Designing a nanobody against a DUF5666 domain-containing protein

The starting design is a 119-residue nanobody that sits against the N-terminal segment and neighbouring strands of its target, a DUF5666 domain-containing protein. All structures and binding outcomes here come from computation, not measurement.

Target sequence: MALYQFKSIISNNIGDSATDVYTVPAAKKSIIIGCSIANITKGNLPAEVKLVKADATEIHLALSTKIKGGTTTDFLAGKKLVMEAGDKINITGKVANGLDCVLSVLEDVD

Starting design: QVQLVESGGGLVQAGGSLRLSCAASGSDYEPFQMGWYRQAPGKQRELVATIVLDLLIDYADSVKGRFTISRDNAKNTVYLQMNSLKPEDTAVYYCRHSTIEYGEQADYWGQGTQVTVSS

Computed backbone of the complex, before any changes:
């Protein structure tokens, strides 16, 4: 019987290389209820945010969203994202170590 | 502080039905998960039914097809419709709400309501 638990998934110092910050565990589902990305530099930075399906299909949640220096932006805009086993959240910034990310996740822990 | 109050328990004959209610007090209260648990004498508390974000509903195998969980978001109330009751369903039934407060999960429990199913 499935029971969901709240988890924070933390990824710091995301740079200009595409980074998988979360992968849904095998045989499980997850619901992403928040995706906060902070720009930890002084200048404005764009962020690319993708849902990558287990079959490698890529869906952009953000292509190139500017985050003001020193601020945080929510990339789900209050929506919920149901993810299947093997699905990933992938983030790319434009500078080394420019972004921090917190995912708020309800994960099946059965 | 959130308070959960169960109601609707009682004595019923096997094959009968009961509807449990669990009302939550408080404004700005938004649980992500609501559920019903039960505890029979001498046994551990077990999960009976859950509803997550109005999207995912699950049941213990022993109650599938007989019990139905539902919610009324306007009243912050969760229900358990129990049909085709059996003596083995006799237990104290508890509701549980899970919320996120200050970035952490917080769980709230009701005081319980007795359900007794006679043969």
């Amino acid at each position: 019987m499935a029971l969901y638990q709240f988890k924070s998934i933390i990824s710091n110092n995301i740079g200009d290389s595409a980074t998988d910050v979360y992968t849904v565990p095998a045989a499980k589902k997850s619901i992403i209820i928040g995706c906060s990305i902070a720009n930890i530099t002084k200048g404005n930075l764009p962020a690319e945010v993708k849902l990558v399906k287990a079959d490698a299909t890529e869906i952009h949640l953000a292509l190139s969203t500017k985050i003001k220096g020193g601020t945080t932006t929510d990339f789900l805009a209050g929506k919920k994202l149901v993810m299947e086993a093997g699905d990933k959240i992938n983030i790319t910034g434009k500078v080394a170590n420019g972004l921090d990310c917190v995912l708020s996740v309800l994960e099946d822990v059965d | 502080q959130v308070q959960l109050v169960e109601s609707g328990g009682g004595l019923v004959q096997a094959g009968g039905s009961l509807r449990l209610s669990c009302a939550a007090s408080g404004s700005d209260y938004e649980p992500f998960q609501m559920g019903w648990y039960r505890q029979a004498p001498g046994k551990q508390r077990e999960l009976v039914a859950t509803i997550v974000l109005d999207l995912l509903i699950d049941y213990a195998d022993s109650v599938k097809g007989r019990f139905t969980i539902s919610r009324d978001n306007a009243k912050n109330t969760v229900y358990l419709q129990m049909n085709s009751l059996k003596p083995e369903d006799t237990a104290v039934y508890y509701c549980r709400h899970s919320t996120i407060e200050y970035g952490e999960q917080a769980d709230y429990w009701g005081q319980g309501t007795q359900v007794t199913v006679s043969s």

Numbering is sequential along each chain, not an antibody scheme, and every mutation is in the binder.

The binder's F32 in CDR1 rests on target F6 and L106. In CDR2, L53 meets target I31, K80 and L106, while L56 lies against target Y4. I100 in CDR3 also touches target F6, and framework L47 and CDR2 D58 touch target M1. The binder's D58, Q33 and Q105 hydrogen-bond to the target backbone at A2, Y4 and F6 respectively, and Q105 also bonds to target Q5.

Problem. L56N replaces the CDR2 leucine lying against target Y4. Is this variant predicted to be a stronger binder than the starting design?

Solution. No, much weaker in the prediction, so the start remains the working design. The variant finds no reliable placement on the target. A polar amide is probably a poor substitute for leucine on this hydrophobic surface.

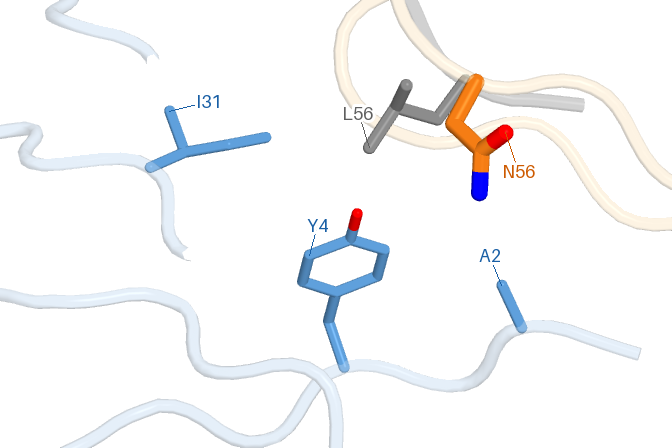
L56N is shown near target A2, Y4 and I31, with the old side chain gray, the new one orange and the target's residues blue. Throughout, dashed lines are the polar contacts of just the one model drawn; the description keeps to bonds found in a majority of the models.

Problem. D58 in CDR2 touches target M1 and bonds to the backbone of target A2. Would D58S be expected to help or hurt the interaction?

Solution. It is predicted to help, and D58S joins the working design. Serine keeps both contacts, and the binder's T50 gains its own hydrogen bond to the backbone of target A2. A smaller, uncharged side chain may let the target's N-terminus settle more comfortably.

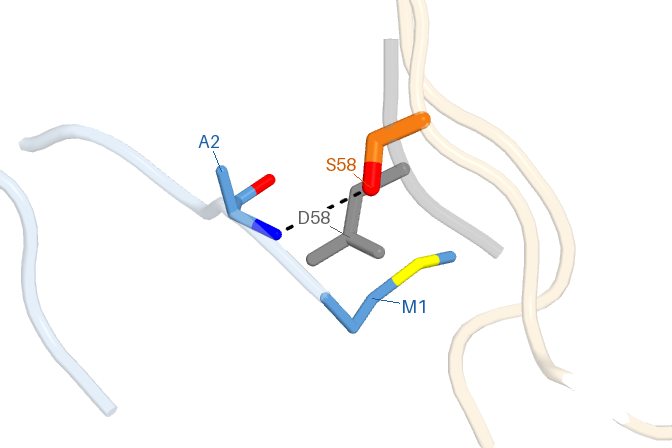
D58S is shown beside target M1 and A2.

Problem. D107 in CDR3 has no lasting contact with the target. Is D107A bad news for predicted binding?

Solution. Yes, the prediction is very bad news, and D107 stays. No dependable bound arrangement emerges. Target contacts do not explain this, though the aspartate may help shape CDR3.

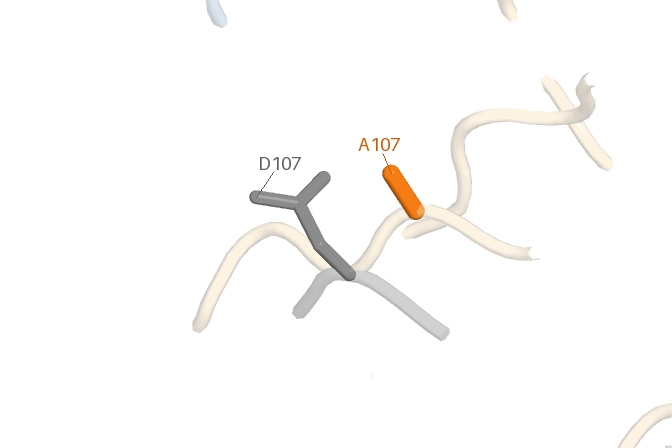
D107A is shown with no target residue close enough to draw.

Problem. G103 in CDR3 only grazes target F6 and S8. Does G103N leave the predicted affinity intact?

Solution. Yes, computed affinity is about the same, and the working design keeps glycine. The asparagine leans on target F6 and hydrogen-bonds to target S8. The cost of taking its amide out of water, or of losing glycine's backbone freedom, may cancel those gains.

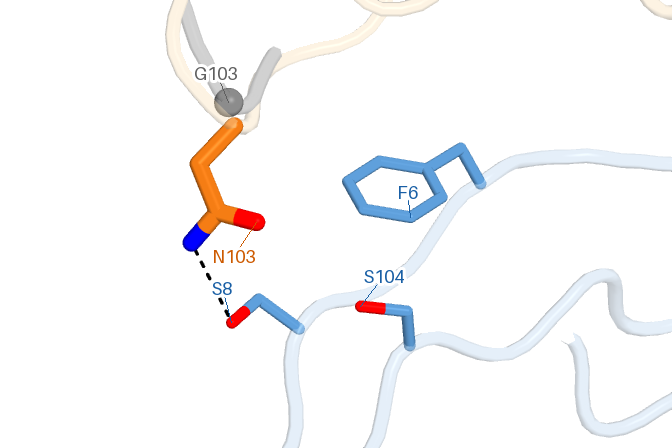
G103N is shown with target F6, S8 and S104.

Problem. F32 in CDR1 rests on target F6 and L106. Is modelled binding enhanced by the F32S variant?

Solution. No, modelled binding is greatly diminished, and F32 is retained. The nanobody has no well-defined position on the target. Serine is probably too small and polar to cover these two hydrophobic side chains.

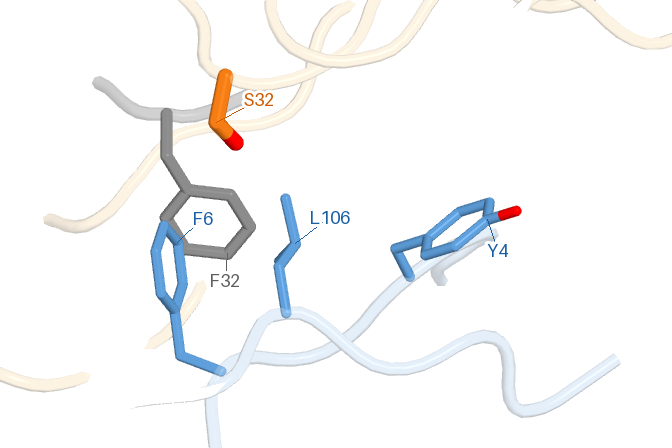
F32S is shown with target Y4, F6 and L106.

Problem. I100 in CDR3 sits against target F6. How does I100L rate as a modification to predicted binding?

Solution. Very harmful, according to the prediction, so I100 stays. Leucine still reaches target F6, but the binder's S58 loses its bond to the backbone of target A2. Moving the side-chain branch point may shift how the whole nanobody sits.

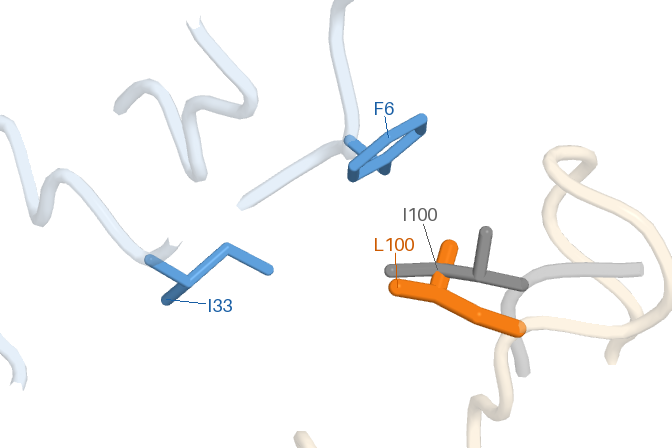
I100L is shown with target F6 and I33.

Problem. T50 in CDR2 hydrogen-bonds to the backbone of target A2. Is the T50M variant expected to be a stronger binder than the working design?

Solution. No, it is computed to be far weaker and is set aside. Its placement on the target is uncertain. Methionine lacks threonine's hydroxyl, and its length may crowd the target's N-terminal segment.

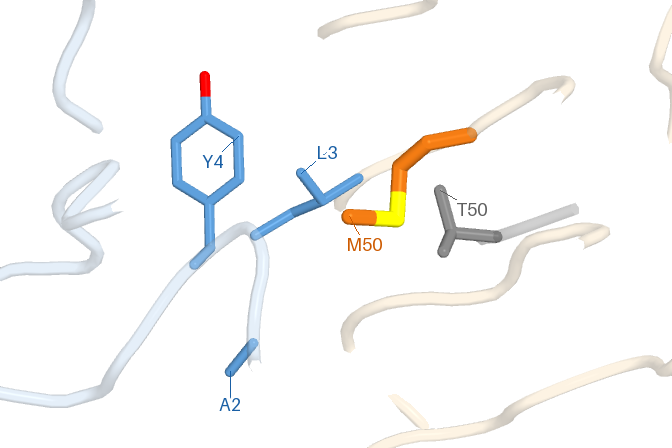
T50M is shown with target A2, L3 and Y4.

Problem. In CDR2, L56 lies against target Y4 and Y59 just brushes target M1. Would L56F+Y59H help or hurt the modelled interaction?

Solution. The pair is predicted to help, and both mutations enter the working design. F56 contacts target Y4, I31 and V82, and the binder's L55 now meets target I31 too. H59 still only brushes target M1. Wider hydrophobic coverage by the ring is a plausible reason, but neither mutation is tested alone, so the credit cannot be assigned.

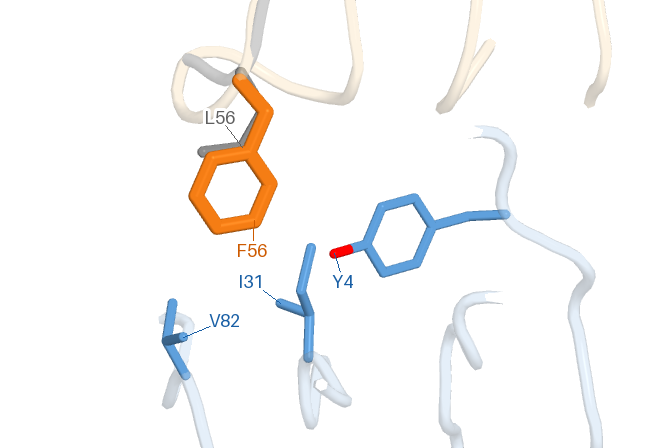
L56F is shown with target Y4, I31 and V82.

Problem. The binder's F32 touches target F6 and L106, and its L53 touches target I31, K80 and L106. Does F32V+L53M leave the computed affinity intact?

Solution. No, predicted affinity drops steeply, and neither mutation is kept. No trustworthy complex forms. Valine may leave a gap where the ring was, or flexible methionine may fit less snugly than leucine, but the two effects cannot be separated.

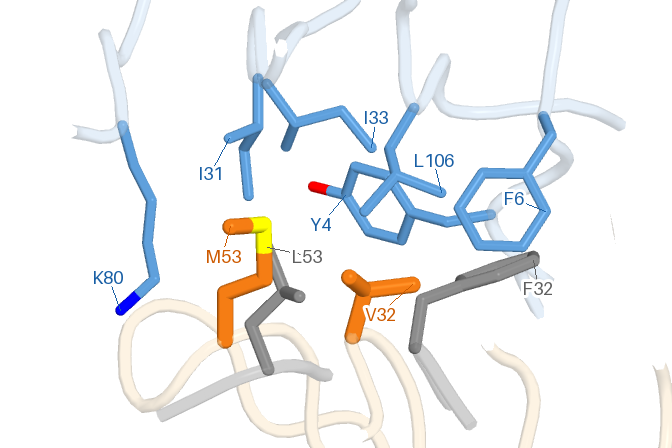
F32V+L53M is shown with target Y4, F6, I31, I33, K80 and L106.

Problem. In the current working design, G103 makes only glancing contact with target F6. Is predicted binding enhanced by G103N in this setting?

Solution. No, predicted binding is essentially unaltered, and glycine remains. Asparagine again meets target F6 and bonds to target S8, which suggests that these extra contacts return about as much as they cost.

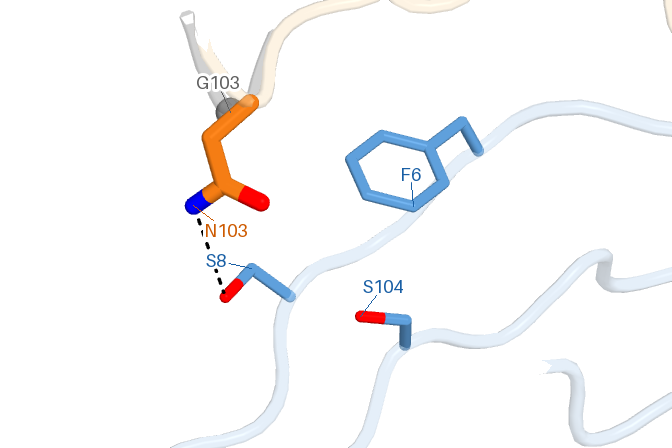
G103N is shown near target F6, S8 and S104.

Problem. The binder's F32 covers target F6 and L106, while its G103 skims target F6. How does F32L+G103V rate for modelled binding?

Solution. Most likely very harmful, by the prediction, and the pair is dropped. The variant has no clear binding position. Leucine may be unable to stand in for a flat ring, or valine may strain CDR3 where glycine bends easily. Either or both could be responsible.

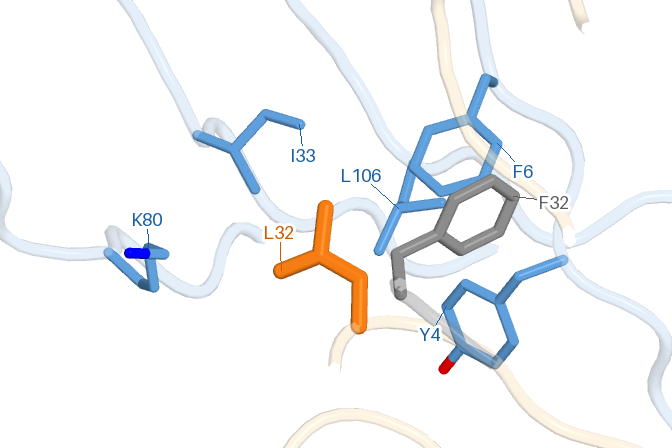
F32L is shown with target Y4, F6, I33, K80 and L106.

Problem. A106 in CDR3 makes no persistent target contact. Is the A106V variant predicted to be a stronger binder than the working design?

Solution. No, it is predicted to be much weaker, so A106 stays. Valine makes no persistent contact either, yet the binder's T50 and S58 both lose their bonds to the backbone of target A2. Extra bulk may reshape CDR3 and tilt the nanobody.

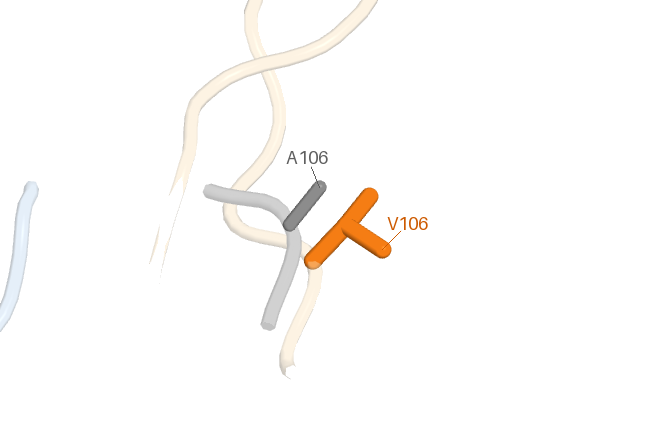
A106V is shown with no target residue near enough to draw.

Problem. F32Y adds a hydroxyl to the CDR1 ring that rests on target F6 and L106. Would it be expected to help or hurt the interaction?

Solution. It is predicted to hurt, though less severely than F32S, and phenylalanine stays. Tyrosine keeps both contacts, also touches target Y4, and hydrogen-bonds to the backbone of target Y4 and F6. Burying the hydroxyl may cost more than those bonds repay.

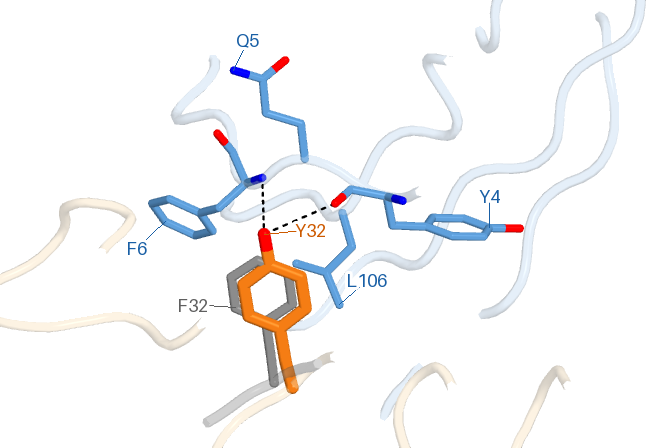
F32Y is shown with target Y4, Q5, F6 and L106.

Problem. The binder's S58 touches target M1 and bonds to the backbone of target A2. Is S58D bad news for computed binding?

Solution. Yes, computed binding is weaker, and serine is kept. Aspartate makes the same contacts, but the bond from the binder's T50 to the backbone of target A2 disappears. This mirrors D58S and supports the idea that serine helps by accommodating that neighbouring bond.

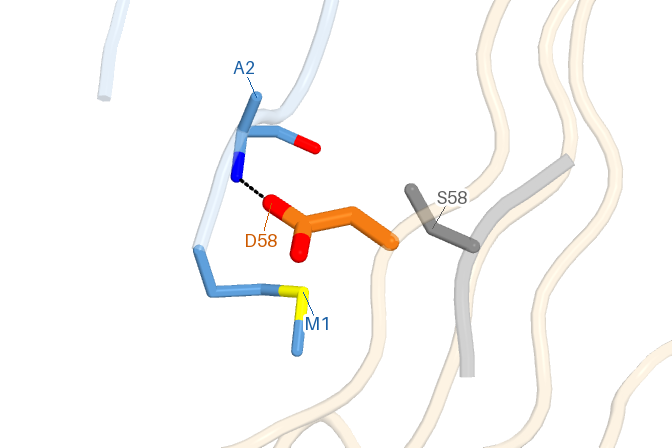
S58D is shown beside target M1 and A2.

Problem. E104 in CDR3 has only faint contact with target F6. Does E104Y leave the predicted affinity intact?

Solution. No, predicted affinity falls sharply, and E104 remains. The variant cannot be placed reliably. So slight a contact does not explain the loss, though swapping a charge for a bulky ring may rearrange the loop.

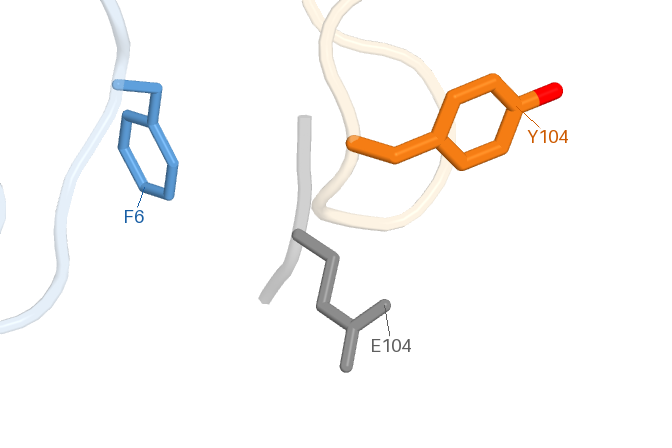
E104Y is shown with target F6.

Problem. I57 lies between F56 and S58 in CDR2 and has no stable target contact. Is modelled binding enhanced by the I57T variant?

Solution. Yes, modelled binding is enhanced, and I57T joins the working design. Threonine has no stable contact either, but its neighbours adjust. The binder's V52 gains contact with target I31 and its S58 settles against target A2, while its F56 gives up target Y4. A smaller, more polar residue may let CDR2 sit more favorably.

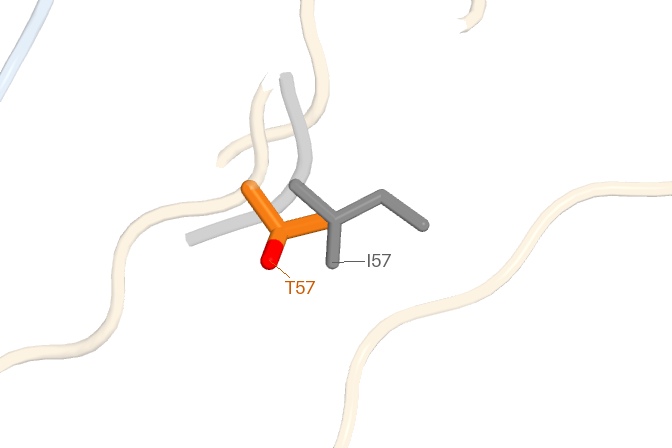
I57T is shown with no target residue close enough to draw.

The best design overall is L56F+I57T+D58S+Y59H, with every mutation in CDR2. It is predicted to bind far better than the start, and its interface is modelled with confidence.

Final design: QVQLVESGGGLVQAGGSLRLSCAASGSDYEPFQMGWYRQAPGKQRELVATIVLDLFTSHADSVKGRFTISRDNAKNTVYLQMNSLKPEDTAVYYCRHSTIEYGEQADYWGQGTQVTVSS

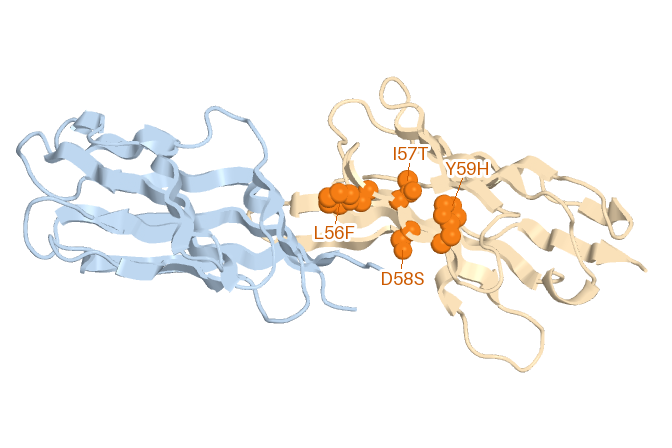
The whole final complex is shown with the target pale blue, the binder pale orange and the side chains that differ from the start as orange spheres.

Against this target, the predictions favor hydrophobic cover combined with hydrogen bonds to the N-terminal backbone. Target F6 and L106 are best served by phenylalanine at binder position 32, with isoleucine at 100 also meeting target F6. The binder's V52, L53, L55 and F56 gather around target I31, with L53 extending to target K80 and L106 and F56 to target V82. Framework L47 covers target M1 and L3.

For the polar contacts, the predictions favor small hydroxyl side chains at binder positions 50 and 58, bonding to the backbone of target A2, and threonine over isoleucine at 57. The binder's Q33 and Q105 bond to the backbone of target Y4 and F6, though no variant tests them.

The predictions argue against serine or tyrosine at binder position 32, methionine at 50, asparagine at 56, aspartate at 58 and leucine at 100. They also favor keeping the binder's E104, A106 and D107, despite their scant contact with the target. Extra contacts alone, as with N103 or Y32 in the binder, are no reason to expect tighter binding.